# Designing a minibinder for the acetolactate synthase small subunit

Target, the acetolactate synthase small subunit: MKHTLSVLVEDEAGVLTRIAGLFARRGFNIESLAVGSAEQGDVSRITMVVPGDENTIEQLTKQLYKLVNVIKVQDITETPCVERELMLVKVSANAPNRAEVIELAQVFRARIVDISEDTVTIEVVGDPGKMVAILQMLAKFGIKEVARTGKIALVRESGVNTEYLKSLESKF

Starting binder, 78 residues: MSKGKKYRVTVALIFDSDDEETKKEFEEMKEKAEELAEKANKEGNKKAAQEFIKEMFQMYEEFKKKNGDDLFMQILVL

In silico complex, binder last:
Amino acid sequence: MKHTLSVLVEDEAGVLTRIAGLFARRGFNIESLAVGSAEQGDVSRITMVVPGDENTIEQLTKQLYKLVNVIKVQDITETPCVERELMLVKVSANAPNRAEVIELAQVFRARIVDISEDTVTIEVVGDPGKMVAILQMLAKFGIKEVARTGKIALVRESGVNTEYLKSLESKF
Amino acid sequence: MSKGKKYRVTVALIFDSDDEETKKEFEEMKEKAEELAEKANKEGNKKAAQEFIKEMFQMYEEFKKKNGDDLFMQILVL
Repeated sequence: MKHTLSVLVEDEAGVLTRIAGLFARRGFNIESLAVGSAEQGDVSRITMVVPGDENTIEQLTKQLYKLVNVIKVQDITETPCVERELMLVKVSANAPNRAEVIELAQVFRARIVDISEDTVTIEVVGDPGKMVAILQMLAKFGIKEVARTGKIALVRESGVNTEYLKSLESKF
Repeated sequence: MSKGKKYRVTVALIFDSDDEETKKEFEEMKEKAEELAEKANKEGNKKAAQEFIKEMFQMYEEFKKKNGDDLFMQILVL
């Protein structure tokens, strides 16, 4: 089971290092960590994906709150969220195939960011489903390299997840 | 056969600034981050991945303190 945590921390020297030390000491597994400035100056948001059961997440949450600079820890795993990831994909794209690769990028609203005689590099921004879908469609050309950021997420104010919104669009 | 014992890390750094000296320092940070990732991936174990995370958080904090600009960092452990 994977959990998505949103953690707000004050930007003080050593806070993030202490969080990293906590993971090492307690042996928590980390699948991804995203950190950047939050809505207030001197505050950062960490979006982390942690494999484990509910007991693991309760323990991690309690340990995080023991750090004085941790403002808020929220398990948003089952909460409707906006999720985004950036991915770079280098694809084999010889002269016969290059037009088809570019067309696929356009269909996914991705950006071409580099071209050589036999490769195309594509920048993709979107939810995890978009990442899976575009990789599946590009596989037949030969994927040479992939770099992914992992996801960031914010809770939706609408209270409605992406799947519900897509179902409404298909009715119209 | 299980692959769950081998660890691989990647890092993405995103930063935007109009200041040329800050841009140059960001490029240096990117180069160092790539070196640290390669070092950790050469070892390929959980301890190396955890050490990479610690080094990147330290580098993130140092860059923010020195430059005062927003930096986004994301680490993936595969």

The target site combines a helix bearing Leu16, Thr17 and Ala20, a strand running from Glu31 to Ser37, and a patch around Arg148 and Thr149. The binder lays its second helix against the target helix and pairs its second strand with the target strand. All structures and binding effects here are computed, not measured.

## I53M + F57L + L76A

Problem: Binder Ile53 touches target Leu33, binder Phe57 touches target Leu16, Ala20 and Leu33, and binder Leu76 touches target Ser32. What does replacing all three do?

Solution: Predicted binding is essentially unchanged, and the starting binder remains the working design. Leu57 keeps the ring's partners, Met53 shifts to target Ile30, and Ala76 makes little contact.

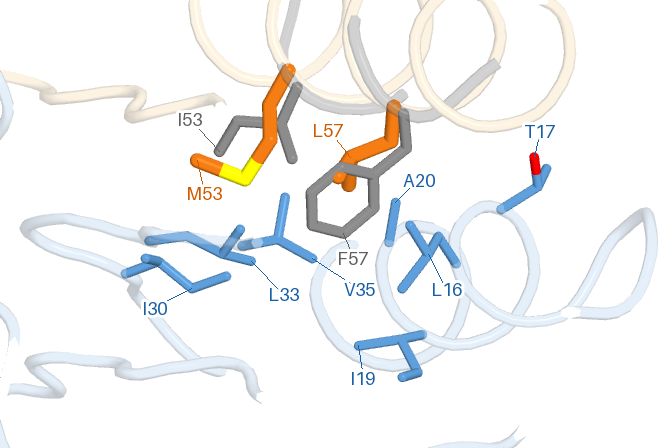
F57L and I53M near target Leu16, Ile30 and Leu33, with old side chains gray, new ones orange and target residues blue. Here and below, any dashes link polar atoms that lie close in one sampled model; some don't hold up in repeat predictions, and the text doesn't count them.

## L71A + L76M + V77T

Problem: Binder Leu71 grazes target Val35 to Ser37, binder Leu76 rests on target Ser32, and binder Val77 pairs backbones with target Glu31. How does this variant fare?

Solution: It is predicted to destabilize the complex and is dropped. No reliable pose emerges, so the cause is unclear.

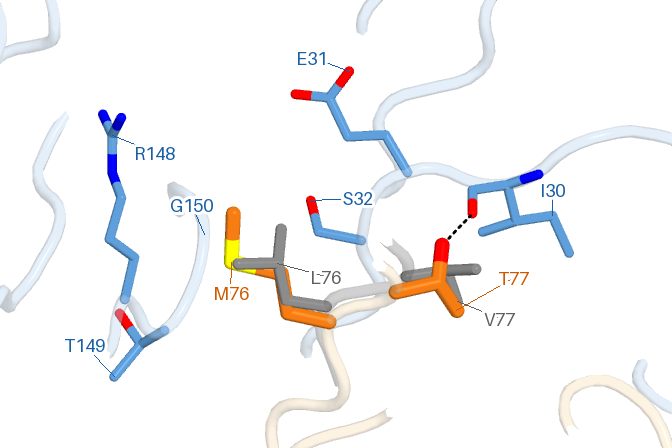
L76M and V77T near target Glu31 and Ser32.

## M73E

Problem: Binder Met73 packs against target Val35 and shares backbone hydrogen bonding with it. What happens with glutamate?

Solution: The predicted effect is negative, and methionine stays. The pose is uncertain, but a charge beside valine probably gives up water without finding a polar partner.

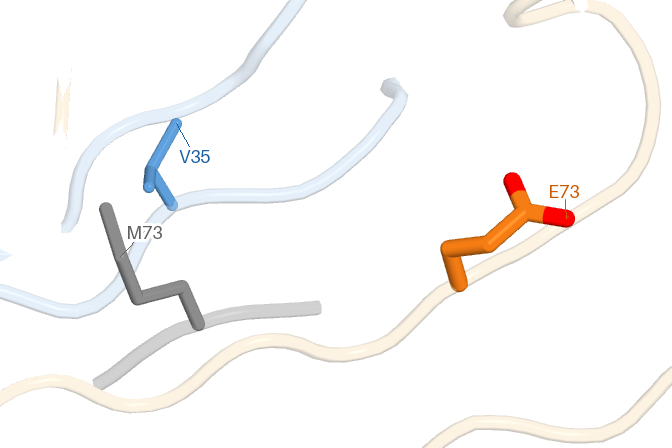
M73E, overlaid on the earlier pose, beside target Val35.

## F57A

Problem: Binder Phe57 covers target Leu16, Ala20 and Leu33. What follows from removing its ring?

Solution: The mutation is predicted to boost binding and enters the working design. Ala57 touches only target Leu16, and binder Ile53 loses target Leu33. Lost contacts do not explain a gain; perhaps a small residue lets the helices settle together more comfortably.

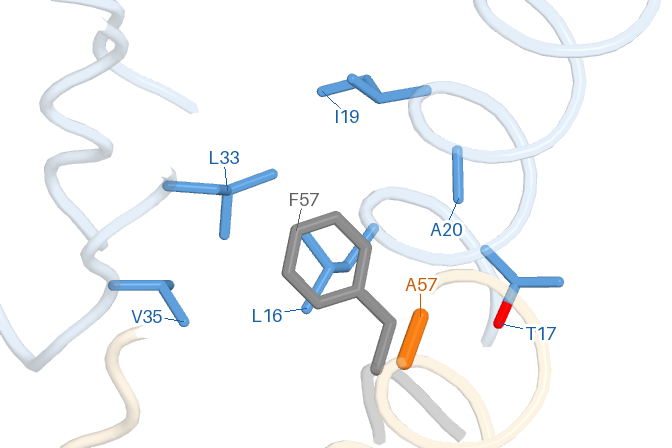
F57A facing target Leu16, Ala20 and Leu33.

## A12V + E61D

Problem: Binder Ala12 touches target Thr149, while binder Glu61 hydrogen-bonds to the target backbone from Gly14 to Thr17. What if one grows and the other shortens?

Solution: This variant is expected to be a stronger binder, and both mutations are kept. Val12 stays on target Thr149. Asp61 bonds to the backbone of target Val15 to Thr17 and to the Thr17 side chain. A carboxylate suits the exposed amides at a helix's start, though either mutation could supply the gain.

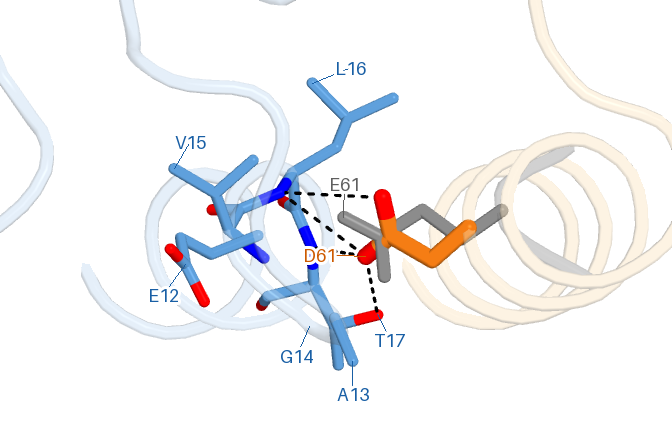
E61D beside target Gly14 to Thr17.

## A57V + V77Y

Problem: Binder Ala57 touches target Leu16, and binder Val77 lies against target Ile30 while pairing with target Glu31. What does enlarging both do?

Solution: The pair is predicted to diminish binding sharply and is discarded. Crowding is plausible, but there is no dependable pose to show it.

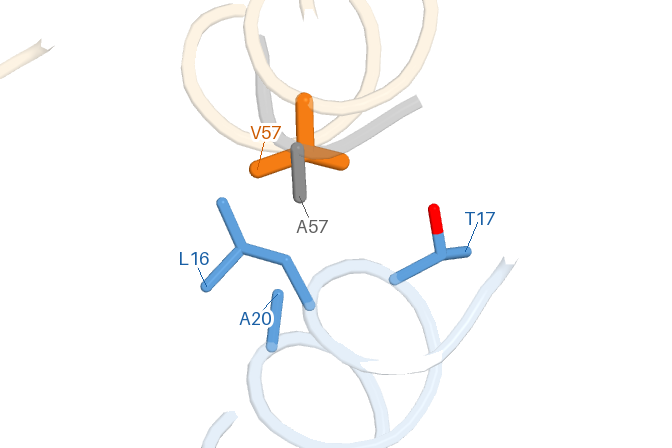
A57V near target Leu16, Thr17 and Ala20.

## T10N + K42R + M73L + L78Q

Problem: Binder Thr10 grazes target Arg148, and binder Met73 sits on target Val35. Binder Lys42 and Leu78 lack steady target contacts. What do these mutations do together?

Solution: They are predicted to stabilize the complex, and all are carried forward. Asn10 hydrogen-bonds to the backbone of target Arg148, which Gln78 brushes. Leu73 preserves the contacts with target Val35, and Arg42 remains uninvolved. The new hydrogen bond may help, but its contribution is not isolated.

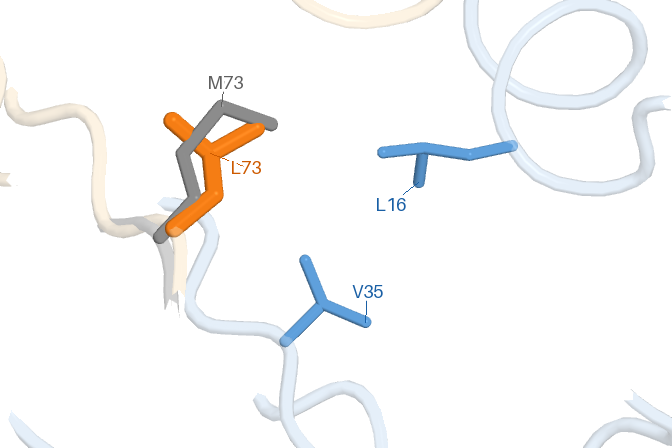
M73L beside target Leu16 and Val35.

## Q50D + A57K + Q58H + L73P

Problem: Binder Gln50 brushes target Phe28 and Asn29, binder Ala57 and Gln58 meet target Leu16 and Thr17 respectively, and binder Leu73 pairs with target Val35. How does the interface respond?

Solution: The predicted effect is strongly negative, so the working design stands. No trustworthy pose results. Proline lacks the amide hydrogen used in strand pairing, and lysine may crowd the helices; either could contribute.

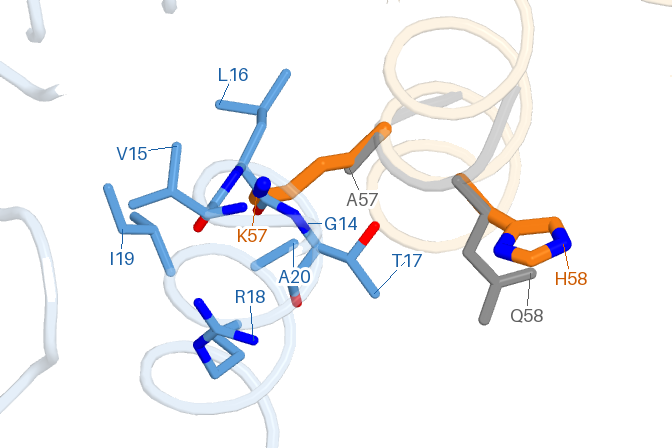
A57K and Q58H, overlaid on the earlier pose, near target Leu16 and Thr17.

## L76V

Problem: Binder Leu76 now lies against target Arg148, Thr149 and Gly150. What does valine do here?

Solution: The variant is expected to be a weaker binder and is set aside. Val76 only skims target Glu31 and Ser32, suggesting that it falls short of leucine's patch in this setting.

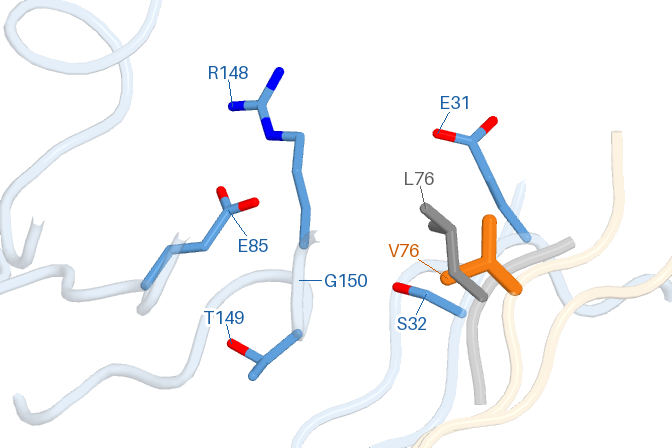
L76V among target Glu31, Ser32 and Arg148 to Gly150.

## L76Q

Problem: Binder Leu76 covers target Arg148 to Gly150. How does a polar residue of similar size compare?

Solution: Glutamine is predicted to diminish binding, so leucine stays. Gln76 packs against target Arg148 alone, and binder Gln74 loses its bond to the backbone of target Lys151. Reduced nonpolar coverage may be responsible.

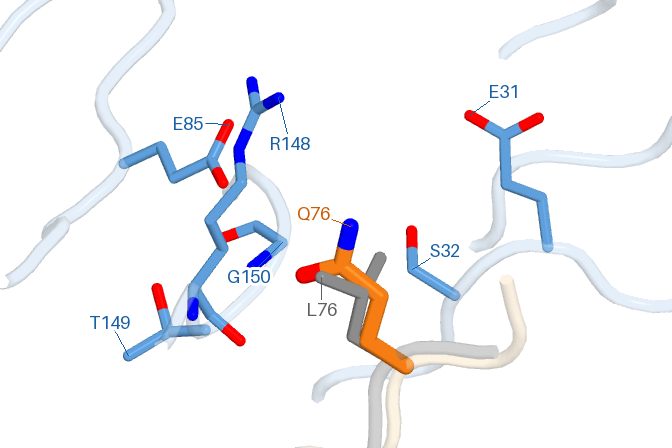
L76Q near target Arg148, Thr149 and Gly150.

## N10Q + Y60F + D61I

Problem: Binder Asn10 bonds to target Arg148, binder Tyr60 packs against target Leu16 and Val35, and binder Asp61 caps the target helix. What is the combined effect?

Solution: The mutations are predicted to destabilize the complex severely, and none is kept. The pose is unreliable. Isoleucine's side chain cannot accept the capping hydrogen bonds, which is a likely cost, though the other mutations may also matter.

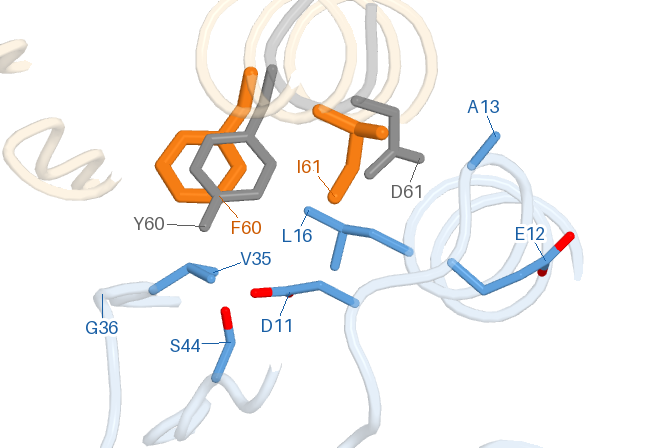
D61I and Y60F near target Ala13, Leu16 and Val35.

## K54V

Problem: Binder Lys54 lies across target Ala20 and Ala24. What does a short, nonpolar replacement do?

Solution: The predicted effect is positive, and Val54 joins the working design. It touches target Ala20, while binder Gln50 gains a hydrogen bond to the backbone of target Ile30. Binder Lys46 trades its bond to target Asn29 for packing. Valine probably suits the alanine surface better than a long, charged chain.

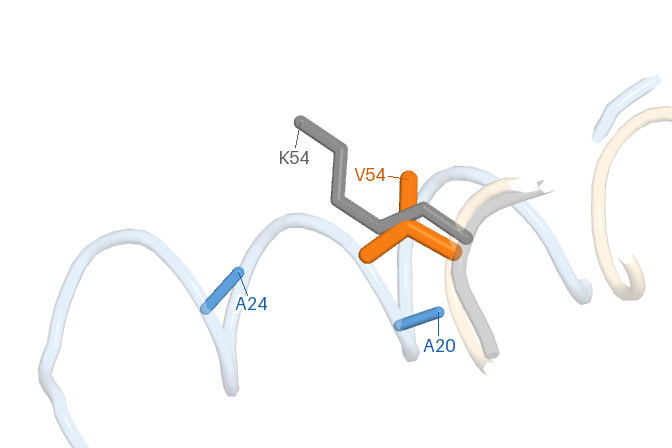
K54V facing target Ala20 and Ala24.

## K64M + Q74H

Problem: Binder Lys64 forms a salt bridge with target Asp11 and a hydrogen bond with target Ser44. Binder Gln74 bonds to the target backbone from Thr149 to Lys151. What does replacing both do?

Solution: The predicted effect is about neutral, and the working design stands. Met64 has no steady partner, and His74 packs against target Ala34 and Thr149 without the hydrogen bonds. The contacts do not explain why these losses cost so little.

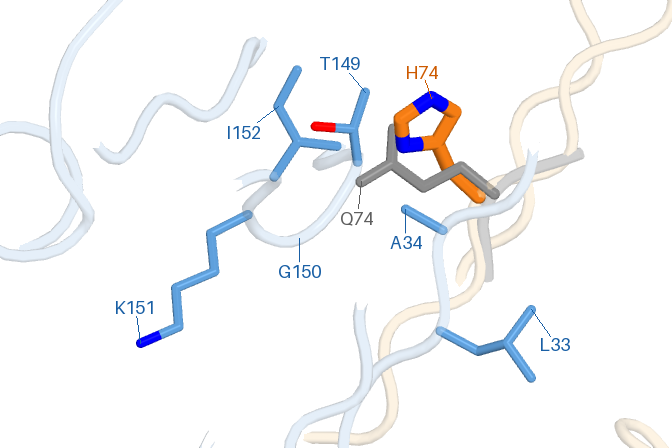
Q74H near target Ala34 and Thr149 to Lys151.

## L76V with Val54 present

Problem: Binder Leu76 still covers target Arg148 to Gly150. How does valine fare in this background?

Solution: It is again predicted to diminish binding and is not adopted. Val76 makes only glancing contacts, including with target Thr149 and Gly150, consistent with insufficient reach.

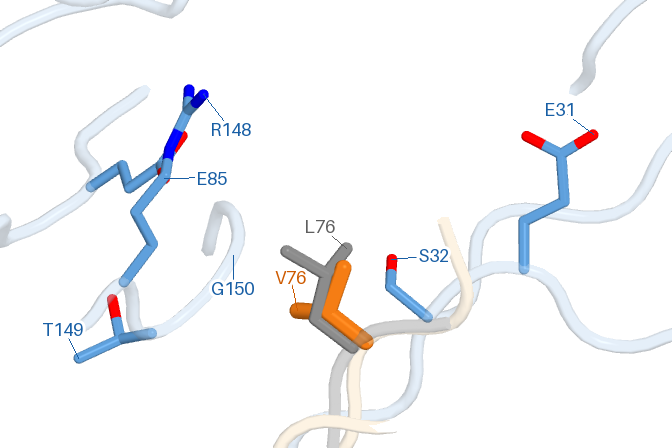
L76V between target Ser32 and Arg148 to Gly150.

## L73I + I75L + L76I + Q78K

Problem: Binder Leu73 and Ile75 pair with target Val35 and Leu33, while binder Leu76 packs against target Arg148 to Gly150 and binder Gln78 brushes target Arg148. What do these strand mutations do?

Solution: The variant is expected to be a much weaker binder and is dropped. Backbone pairing survives, but Ile76 barely reaches the target, Lys78 has no steady partner, and binder Asn10 loses its hydrogen bond. A looser hold around target Arg148 may explain the result.

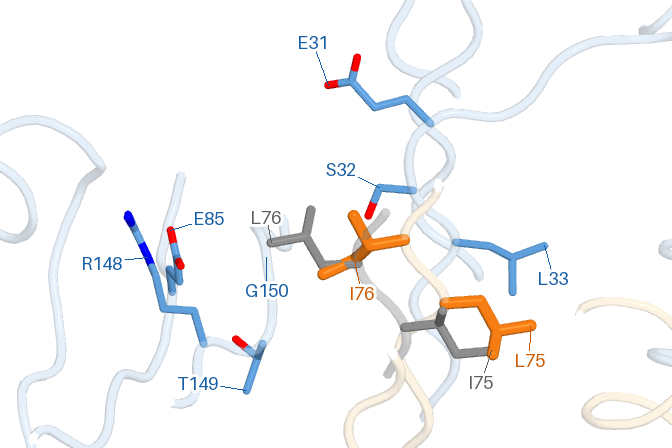
L76I and I75L near target Ser32, Leu33 and Arg148.

## M1P + F15Y + D61E + L76V

Problem: Binder Met1 and Phe15 have no steady target contacts. Binder Asp61 caps the target helix, and binder Leu76 covers target Arg148 to Gly150. How does this combination fare?

Solution: Its predicted effect is strongly negative, and it is discarded. Glu61 still caps the helix, but Val76 makes little contact and binder Gln50 loses its bond to target Ile30. These losses may contribute, though no single mutation can be blamed.

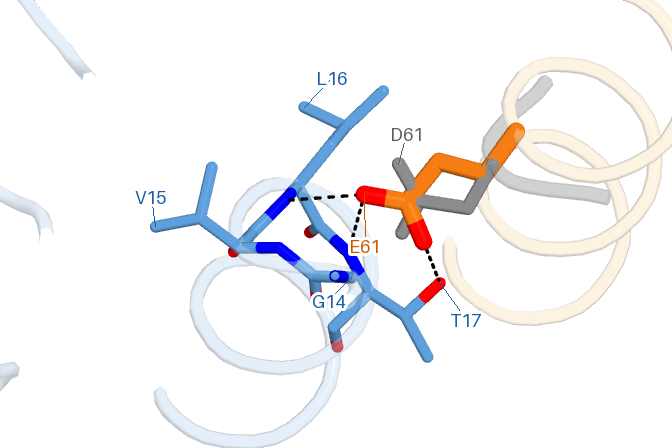
D61E beside target Gly14 to Thr17.

## A57V

Problem: Binder Ala57 touches target Leu16, and its backbone bonds to target Thr17. What does valine do on its own?

Solution: It is predicted to destabilize the complex, so alanine stays. Val57 touches target Leu16, Thr17 and Ala20, but the backbone bond disappears. Its branched side chain may hinder close helix packing, so more contact need not mean a better fit.

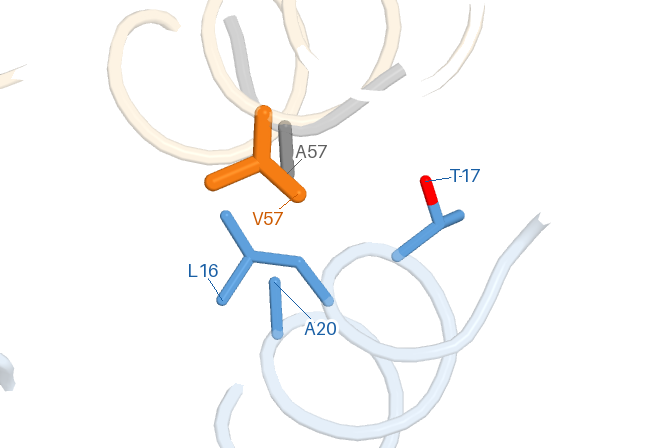
A57V against target Leu16, Thr17 and Ala20.

## K65H + Q74G + L76V

Problem: Binder Lys65 touches target Ala13, binder Gln74 bonds to the target backbone from Thr149 to Lys151, and binder Leu76 covers target Arg148 to Gly150. What happens when all three change?

Solution: The combination is predicted to boost binding and becomes the working design. His65 keeps target Ala13, Gly74 makes only faint contacts, and Val76 packs against target Arg148. Binder Asn10 and Val12 now reach target Ala147, and Asn10 bonds to the backbone of target Val146. Removing the Gln74 side chain may let this region close up and accommodate valine, but that explanation is untested.

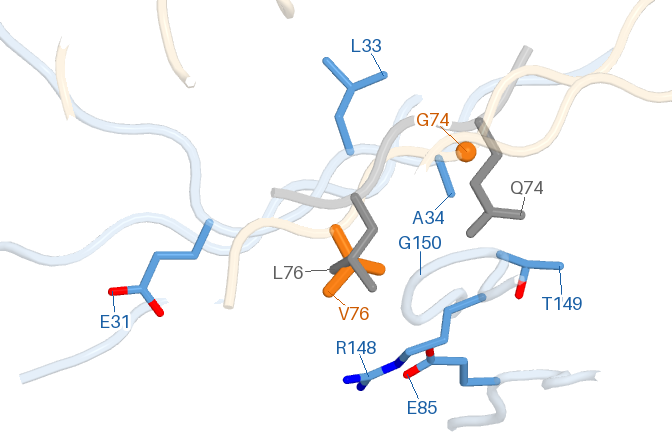
L76V and Q74G near target Ala34, Arg148 and Thr149.

## What the target wants

The best design overall is this last variant. It has a confidently modelled interface and is expected to be a far stronger binder than the starting design.

Final binder: MSKGKKYRVNVVLIFDSDDEETKKEFEEMKEKAEELAEKANREGNKKAAQEFIVEMAQMYDEFKHKNGDDLFLGIVVQ

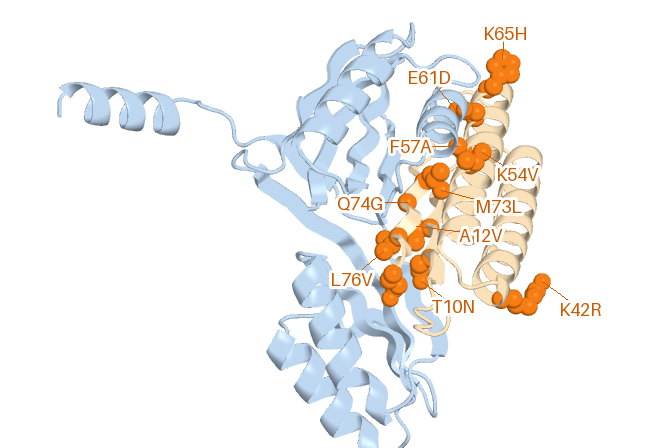
The final complex, with the target pale blue, the binder pale orange and side chains that differ from the start as orange spheres.

On the binder's helix, the predictions favor a carboxylate at 61 to cap the target helix, alanine at 57 against target Leu16, and a compact nonpolar residue at 54 against target Ala20. Binder Tyr60 covers target Leu16 and Val35 from the start. Binder Lys64 retains its salt bridge to target Asp11, though it is not shown to be essential.

On the binder's strands, they favor backbone pairing through 73, 75 and 77, with a nonpolar side chain at 73. Binder Asn10 and Val12 engage target Val146 to Thr149, although both arrive alongside other mutations. Position 76 depends on its neighbors: leucine is preferred to valine or glutamine beside Gln74, while valine is accepted together with Gly74 and His65.

The predictions argue against glutamate at 73 and enlarging Ala57. Less certainly, because the evidence comes from combined mutations, they also argue against proline in the paired strand and a nonpolar residue at 61.